# Side-chain swaps in a minibinder for a phage head-to-tail adaptor

How does a small helical protein grip a surface where greasy side chains sit among charges and exposed backbone? Covering nonpolar groups tends to pay, but every polar group stripped of water needs a new partner. That was the problem posed by this site on a head-to-tail adaptor from Caudoviricetes, the tailed phages.

The target sequence: MVEVEDSILKTTKKALNLPADYTAFDQDIIMHINSVFFTLEQLGLGPVGGGFTITGDEETWADYMGIDKYNAVRSYMYLQVRILFDPPTSSFALEALKQQAKEWEWRLNVYIESKPKGVTNV

The starting binder, 89 residues long: SNLTDEQYQVLLRFLQVAYLTAYIASDQGEASPELDAFIEFLEEALAEINRAGEESREAYRRAILEAVAEMRRRFPGYFEEAMRLLFPQ

Here is the predicted structure of the unmutated complex.
């Protein structure tokens, strides 16, 4: 059986190409992750009642999404945190990341509109 | 070398965007020996660039160029995809 990592912090650090045991940037990364959760809430995603945040490496994607495992949220998180945490100085690379994030945001909006009313906290 | 500091940063960011794109594909459930090998290659290449940067500016620059050349040689399909993402028409 393949074990799947579901920690929001650990998966996001891996997307940043940071070792799991290198914790020097953890608080900065957590702040950026929580900023993106706020943006996702504004789009209409997240647990009923809003306000989802993390404080360490214990919170999971299942805690955020429940049984709804639409992985576009994870892709959006990884791209946005990369932009916030260590933005490329090159306009080409920054533009590429922003375009990918916009594509995933569009997919999130399509997903939200396809849901039955009352599922998305809107 | 005949590249500017900005040009080396473009190449480094090319490698970093390629890594993030590959990581996202793997996270979305794409599973293949080729994707796994590519992710491992980029992890090692980016780690080597970091280690080389602690030694000297010239070692840093050489590590970036070697990583890009190896990416193109060993993973031409992924190299072309990364080129299309970063340098669209």
């Amino acid at each position: 059986m393949v074990e799947v990592e579901d920690s929001i912090l650990k998966t996001t650090k891996k997307a940043l190409n940071l070792p799991a045991d290198y914790t020097a940037f953890d608080q900065d990364i957590i702040m950026h992750i929580n900023s993106v959760f706020f943006t996702l809430e504004q789009l209409g995603l997240g647990p009923v009642g809003g306000g989802f945040t993390i404080t360490g490496d214990e919170e999971t994607w299942a805690d955020y999404m429940g049984i709804d495992k639409y992985n576009a949220v994870r892709s959006y998180m990884y791209l946005q945190v990369r932009i916030l945490f260590d933005p490329p100085t090159s306009s080409f690379a920054l533009e590429a990341l922003k375009q990918q994030a916009k594509e995933w945001e569009w997919r999130l909006n399509v997903y939200i509109e396809s849901k039955p009313k009352g599922v998305t906290n809107v | 070398s005949n590249l500017t500091d900005e040009q080396y940063q473009v190449l480094l960011r090319f490698l970093q965007v390629a890594y993030l794109t590959a990581y996202i594909a793997s996270d979305q459930g794409e599973a293949s020996p080729e994707l796994d090998a590519f992710i491992e290659f980029l992890e090692e290449a980016l780690a080597e660039i970091n280690r080389a940067g602690e030694e000297s500016r010239e070692a840093y620059r050489r590590a970036i160029l070697e990583a890009v050349a190896e990416m193109r040689r060993r993973f031409p399909g992924y190299f072309e995809e990364a080129m299309r993402l970063l340098f669209p028409q």

All structures and binding effects here, however plausible, were computed rather than measured. Each variant was built on the best so far, called the working design, and compared with it.

## Y23F and N50R

Binder Tyr23, in helix 1, hydrogen-bonded to the backbone of target Thr11 and lay against Lys14, Ala15 and Tyr78. Binder Asn50, in helix 2, had no stable partner on the target. Per the model, binding moved sharply upward after these swaps, and both entered the working design.

Phe23 kept the ring contacts without the hydrogen bond, while Arg50 bonded to the backbone of target Asn17. Binder Arg13 lost its bond to the backbone of target Pro87. Because the swaps came together, neither could take the credit.

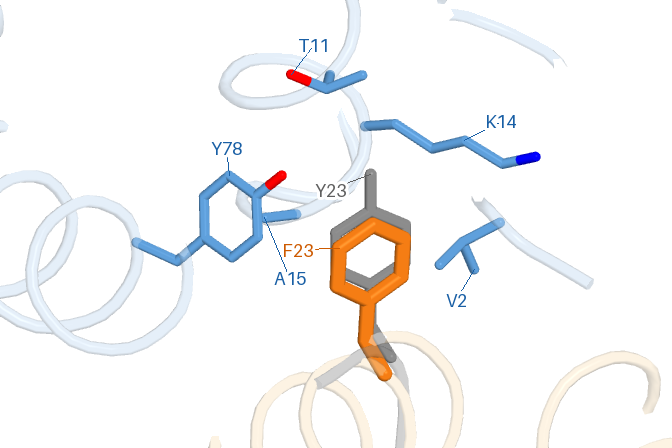
Y23F near target Thr11, Lys14, Ala15 and Tyr78, with the old side chain gray, the new one orange and target residues blue. Dashes in these pictures mark polar contacts in a single prediction; the text counts only contacts that most of the models share.

## L86M

Binder Leu86, in helix 4, touched target Ala93 and Ala96. Following the swap, predicted binding was enhanced, and Met86 was carried forward.

Methionine kept target Ala93 and exchanged Ala96 for Phe92. Its flexible, sulfur-containing chain may have settled well against the aromatic ring.

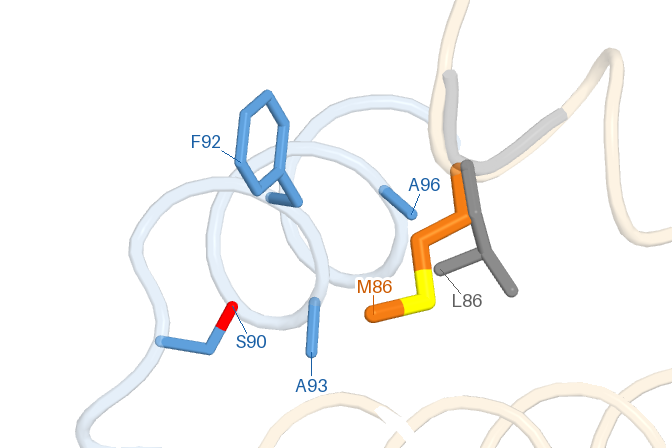
L86M beside target Phe92, Ala93 and Ala96.

## L20V

Binder Leu20, in helix 1, nestled among target Ala15, Leu79 and Arg82. Once valine was in the sequence, expected affinity was lower, so leucine stayed.

Val20 reached only target Leu79. One carbon smaller and branched closer to the backbone, it probably left the space underfilled.

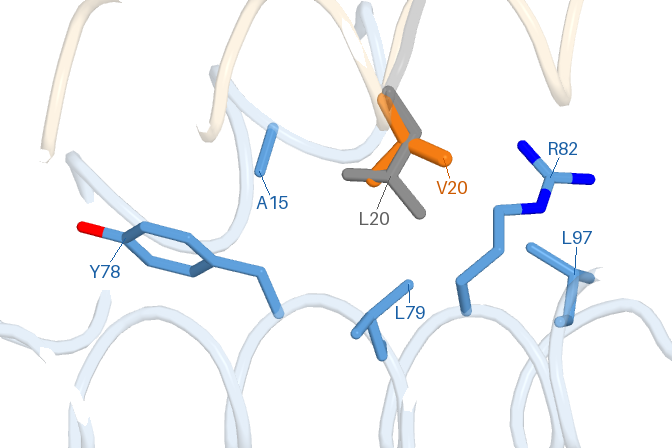
L20V among target Ala15, Leu79 and Arg82.

## L20Q and F87M

This design changed the same leucine along with binder Phe87, a loop residue resting on target Phe92. Modelled binding moved far downward, and neither swap was kept.

Gln20 hydrogen-bonded to target Arg82 and the Tyr78 backbone but gave up Ala15 and Leu79, while Met87 only grazed target Phe92. Binder Gln16 also lost its bond to target Arg82. The new polar contacts may not have repaid the lost nonpolar ones, though each swap's share was unclear.

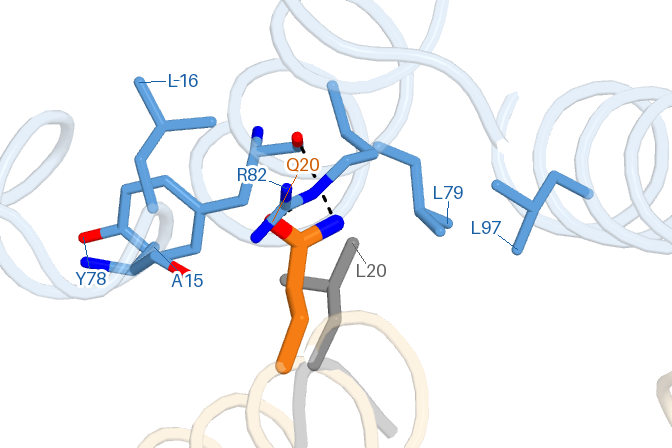
L20Q with target Ala15, Tyr78, Leu79 and Arg82.

## V17L and M86H

Binder Val17, in helix 1, met target Ala93 and Leu97, and binder Met86 met target Phe92 and Ala93. Following the swaps, computed binding was greatly reduced, and both were dropped.

Leu17 retained valine's partners, but His86 merely brushed the target. Binder Arg13 lost touch with target Ala93, and binder Thr21 lost its hydrogen bond to target Gln100. Polar histidine may have suited this greasy patch poorly, or the larger leucine may have displaced its neighbors.

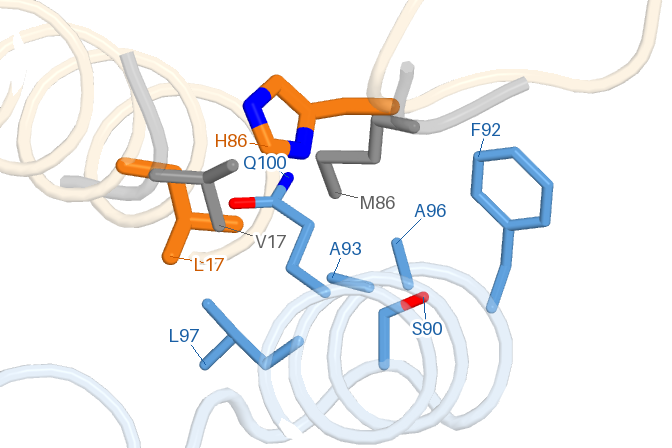
V17L and M86H with target Phe92, Ala93, Leu97 and Gln100.

## R13E

Binder Arg13, in helix 1, touched target Pro88 and Ala93 and formed a salt bridge with Asp86, while lying near the target's positive Arg82. With glutamate in place, predicted affinity was higher, and Glu13 joined the working design.

The salt bridge went, but Glu13 kept the nonpolar contacts and hydrogen-bonded to both backbone and side chains of target Thr89 and Ser90. A carboxylate readily accepts bonds from amides and hydroxyls, so it likely suited this loop. Removing a positive charge near target Arg82 may also have helped.

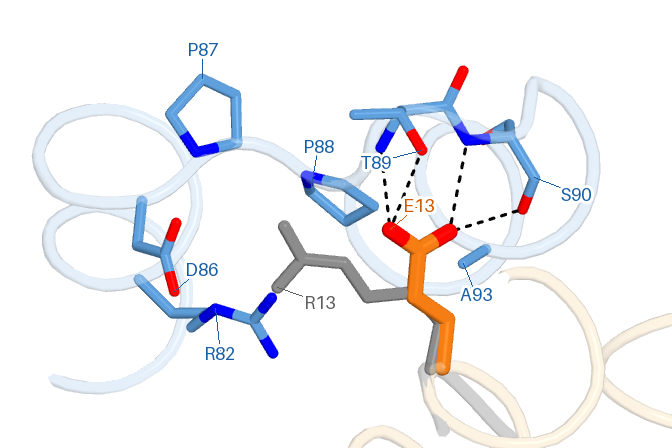
R13E with target Arg82, Asp86, Pro88, Thr89 and Ser90.

## I24M

Binder Ile24, in helix 1, sat against target Ser75, Leu79 and Trp104. Per the model, binding moved neither clearly up nor down, and isoleucine remained.

Met24 held target Ser75 and Leu79 but not Trp104, suggesting some latitude in the shape of this hydrophobic side chain.

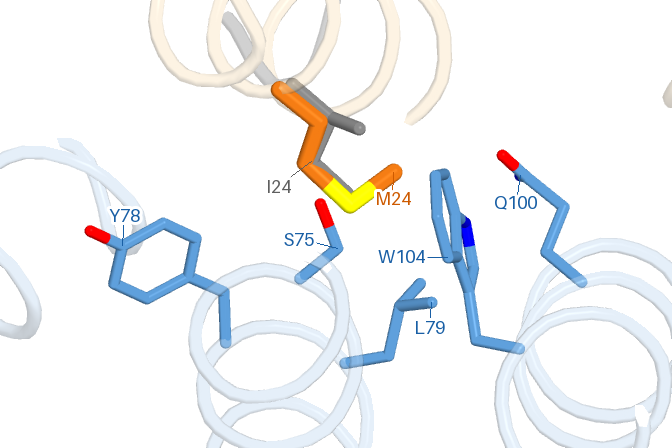
I24M beside target Ser75, Leu79 and Trp104.

## L85R

Binder Leu85, in helix 4, leaned on target Gln100. Following the swap, predicted binding was essentially unaltered, and the working design stood.

Arg85 made the same contact, perhaps through its hydrocarbon stem. A salt bridge appeared between binder Glu43 and target Lys14 without evident benefit.

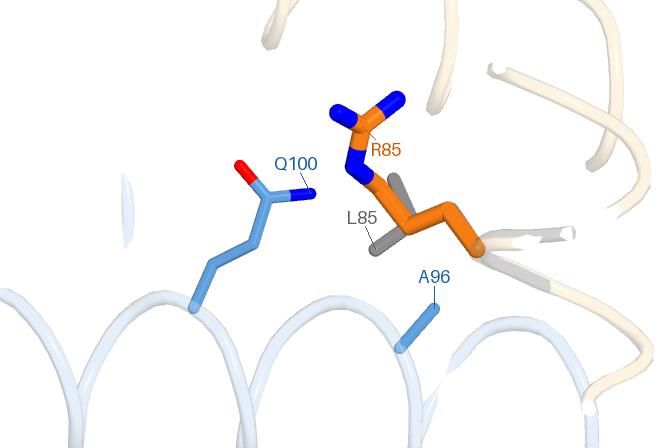
L85R near target Ala96 and Gln100.

## F23Y

Binder Phe23 lay against target Lys14, Ala15 and Tyr78. Once tyrosine was back, expected affinity was about the same, so phenylalanine stayed.

The hydrogen bond to the target's Thr11 backbone returned, as did the bridge from binder Glu43 to target Lys14. The hydroxyl seemed optional, perhaps because water served it equally well. This argued against Y23F alone causing the earlier gain.

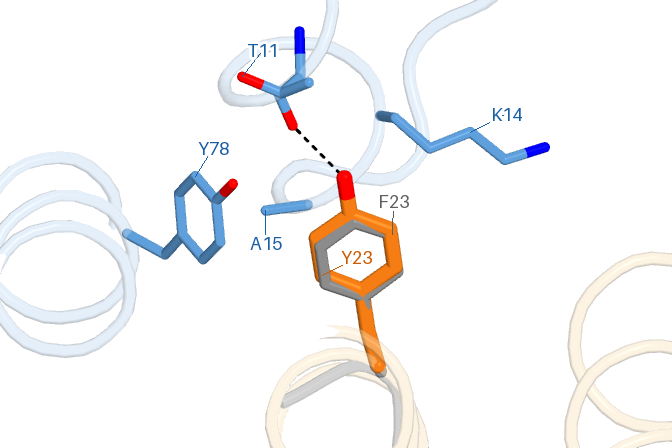
F23Y with target Thr11, Lys14, Ala15 and Tyr78.

## F87I

Binder Phe87 rested on target Phe92. Modelled binding hardly moved after the swap, which was not adopted.

Ile87 found no lasting contact, and binder Leu85 slipped off target Gln100. The ring-to-ring pairing was apparently dispensable.

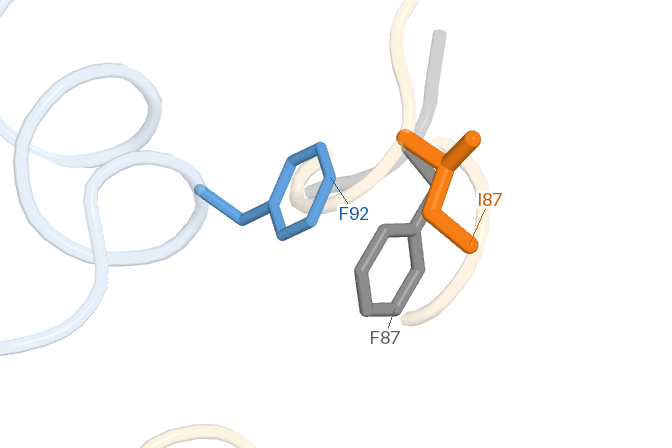
F87I beside target Phe92.

## L20W and Q28W

Binder Leu20 contacted target Ala15, Leu79 and Arg82. Farther along helix 1, Gln28 touched target Asn71 and Trp104 and hydrogen-bonded to Ser75 and the Asn71 backbone. Following the swaps, predicted binding was severely reduced, and both were discarded.

Trp20 left target Ala15 and Leu79 for Pro88 and Leu97, keeping Arg82. Trp28 spread over target Tyr70, Asn71, Ala72 and Trp104 without glutamine's hydrogen bonds. Binder Gln16, Val17 and Asp27 lost contacts too, suggesting that one or both bulky rings kept the helix from seating properly.

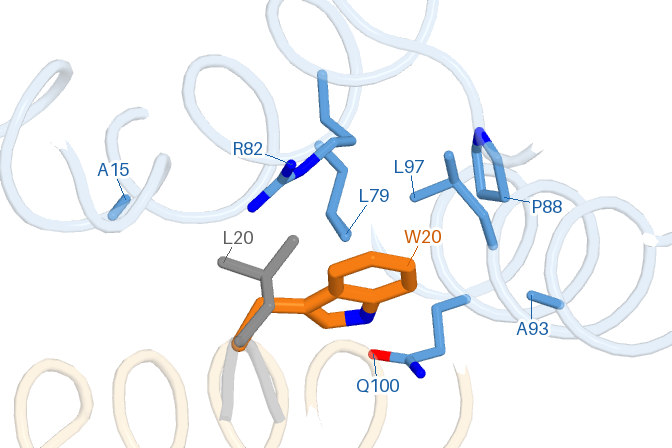
L20W among target Ala15, Leu79, Arg82, Pro88 and Leu97.

## Q9D

Binder Gln9, early in helix 1, only skimmed target Thr89. With aspartate there, computed affinity was roughly unchanged, and glutamine was retained.

Asp9 was just as peripheral, probably too loosely engaged for its charge to matter.

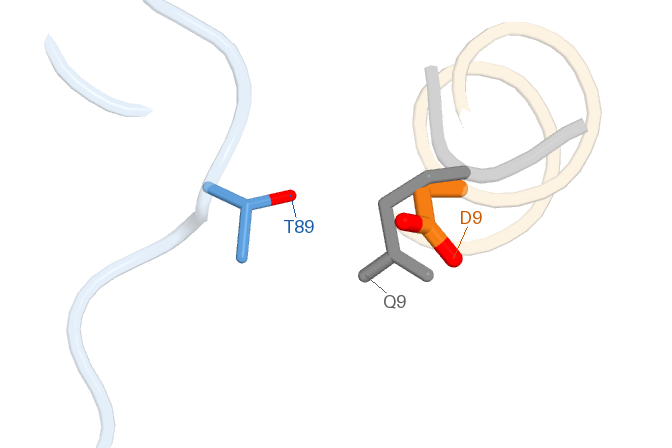
Q9D near target Thr89.

## R50T

In the working design, binder Arg50 now made only glancing contact with target Asn17. Per the model, binding held about level after the swap, and arginine stayed.

Thr50 had no steady partner. Since positions 23 and 50 each tolerated a separate change, the contacts left the large predicted gain from Y23F with N50R unexplained.

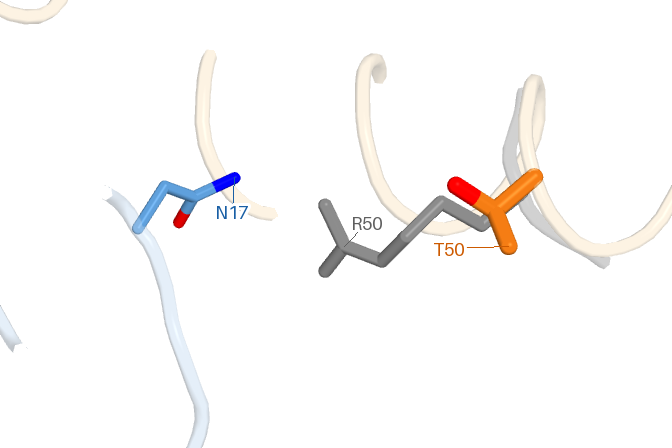
R50T near target Asn17.

## E13S and F87Y

Binder Glu13 bonded to target Thr89 and Ser90 and touched Pro88 and Ala93, while binder Phe87 met target Phe92. Following the swaps, predicted binding was reduced, and neither was carried forward.

Ser13 kept the bonds to the target loop's backbone but lost those to its side chains, along with the Pro88 and Ala93 contacts. Tyr87 still met target Phe92. Elsewhere, binder Gln9 gained a bond to target Thr89, while binder Gln16 and Leu85 lost contacts. Serine's short reach was a plausible cause, though it was not tested alone.

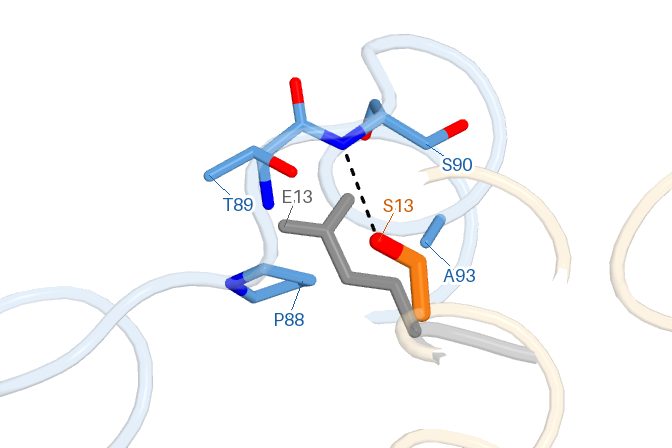
E13S with target Pro88, Thr89, Ser90 and Ala93.

## T21Y

Binder Thr21, in helix 1, hydrogen-bonded to target Gln100. Once tyrosine was in the sequence, expected affinity was little changed, so threonine remained.

Tyr21 instead bonded to the backbone of target Ala96 and lay against Leu97 and Gln100, while binder Leu85 lost its contact. Gains and losses may have cancelled.

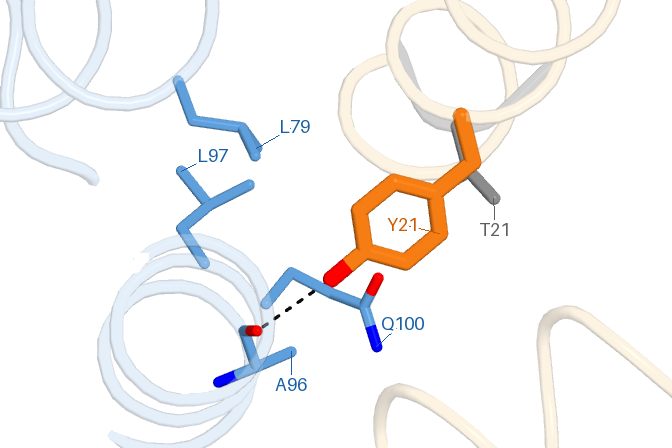
T21Y beside target Ala96, Leu97 and Gln100.

## Q16E

Binder Gln16, in helix 1, hydrogen-bonded to target Arg82. Modelled binding moved neither way appreciably, and the swap was left out.

Glu16 turned the bond into a salt bridge. The cost of pulling water off a charged group may have offset the added attraction.

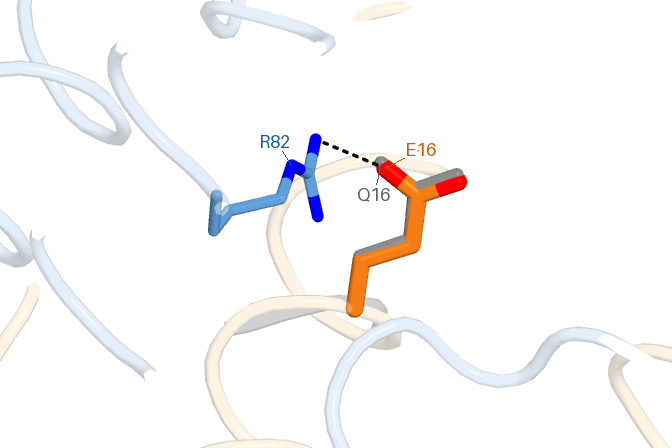
Q16E beside target Arg82.

## What this target wants from a binder

The best design carried R13E, Y23F, N50R and L86M, and was predicted to bind far better than the start, with a confidently modelled interface.

Its sequence: SNLTDEQYQVLLEFLQVAYLTAFIASDQGEASPELDAFIEFLEEALAEIRRAGEESREAYRRAILEAVAEMRRRFPGYFEEAMRLMFPQ

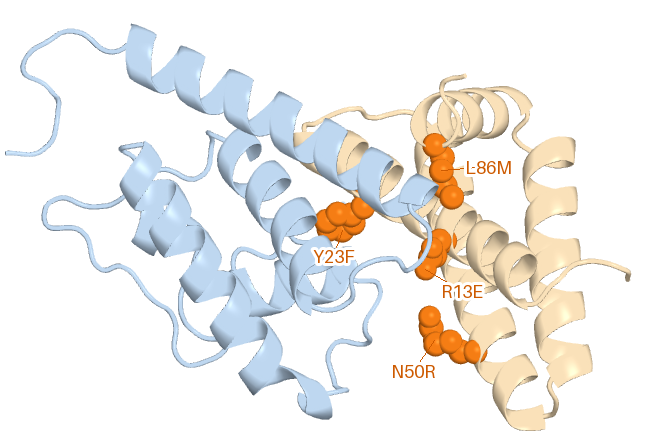
The final complex, with the target pale blue, the binder pale orange and side chains that differ from the start as orange spheres.

The predictions favored an interface carried by binder helix 1. They preferred leucine at position 20, spanning target Ala15, Leu79 and Arg82, and glutamate at 13, bonding to target Thr89 and Ser90. On helix 4, they preferred methionine at 86, against target Phe92 and Ala93.

The binder accepted phenylalanine or tyrosine at 23, isoleucine or methionine at 24, and glutamine or glutamate at 16. Positions 9, 21, 50, 85 and 87 each tolerated the single swap tried.

The clearest thing to avoid was shrinking Leu20 to valine. Paired swaps also cautioned, less directly, against a polar or bulky residue at 20, serine at 13 and histidine at 86, and supported keeping binder Val17 and Gln28. Overall, the predictions favored a close fit, and an extra hydrogen bond or salt bridge often added little.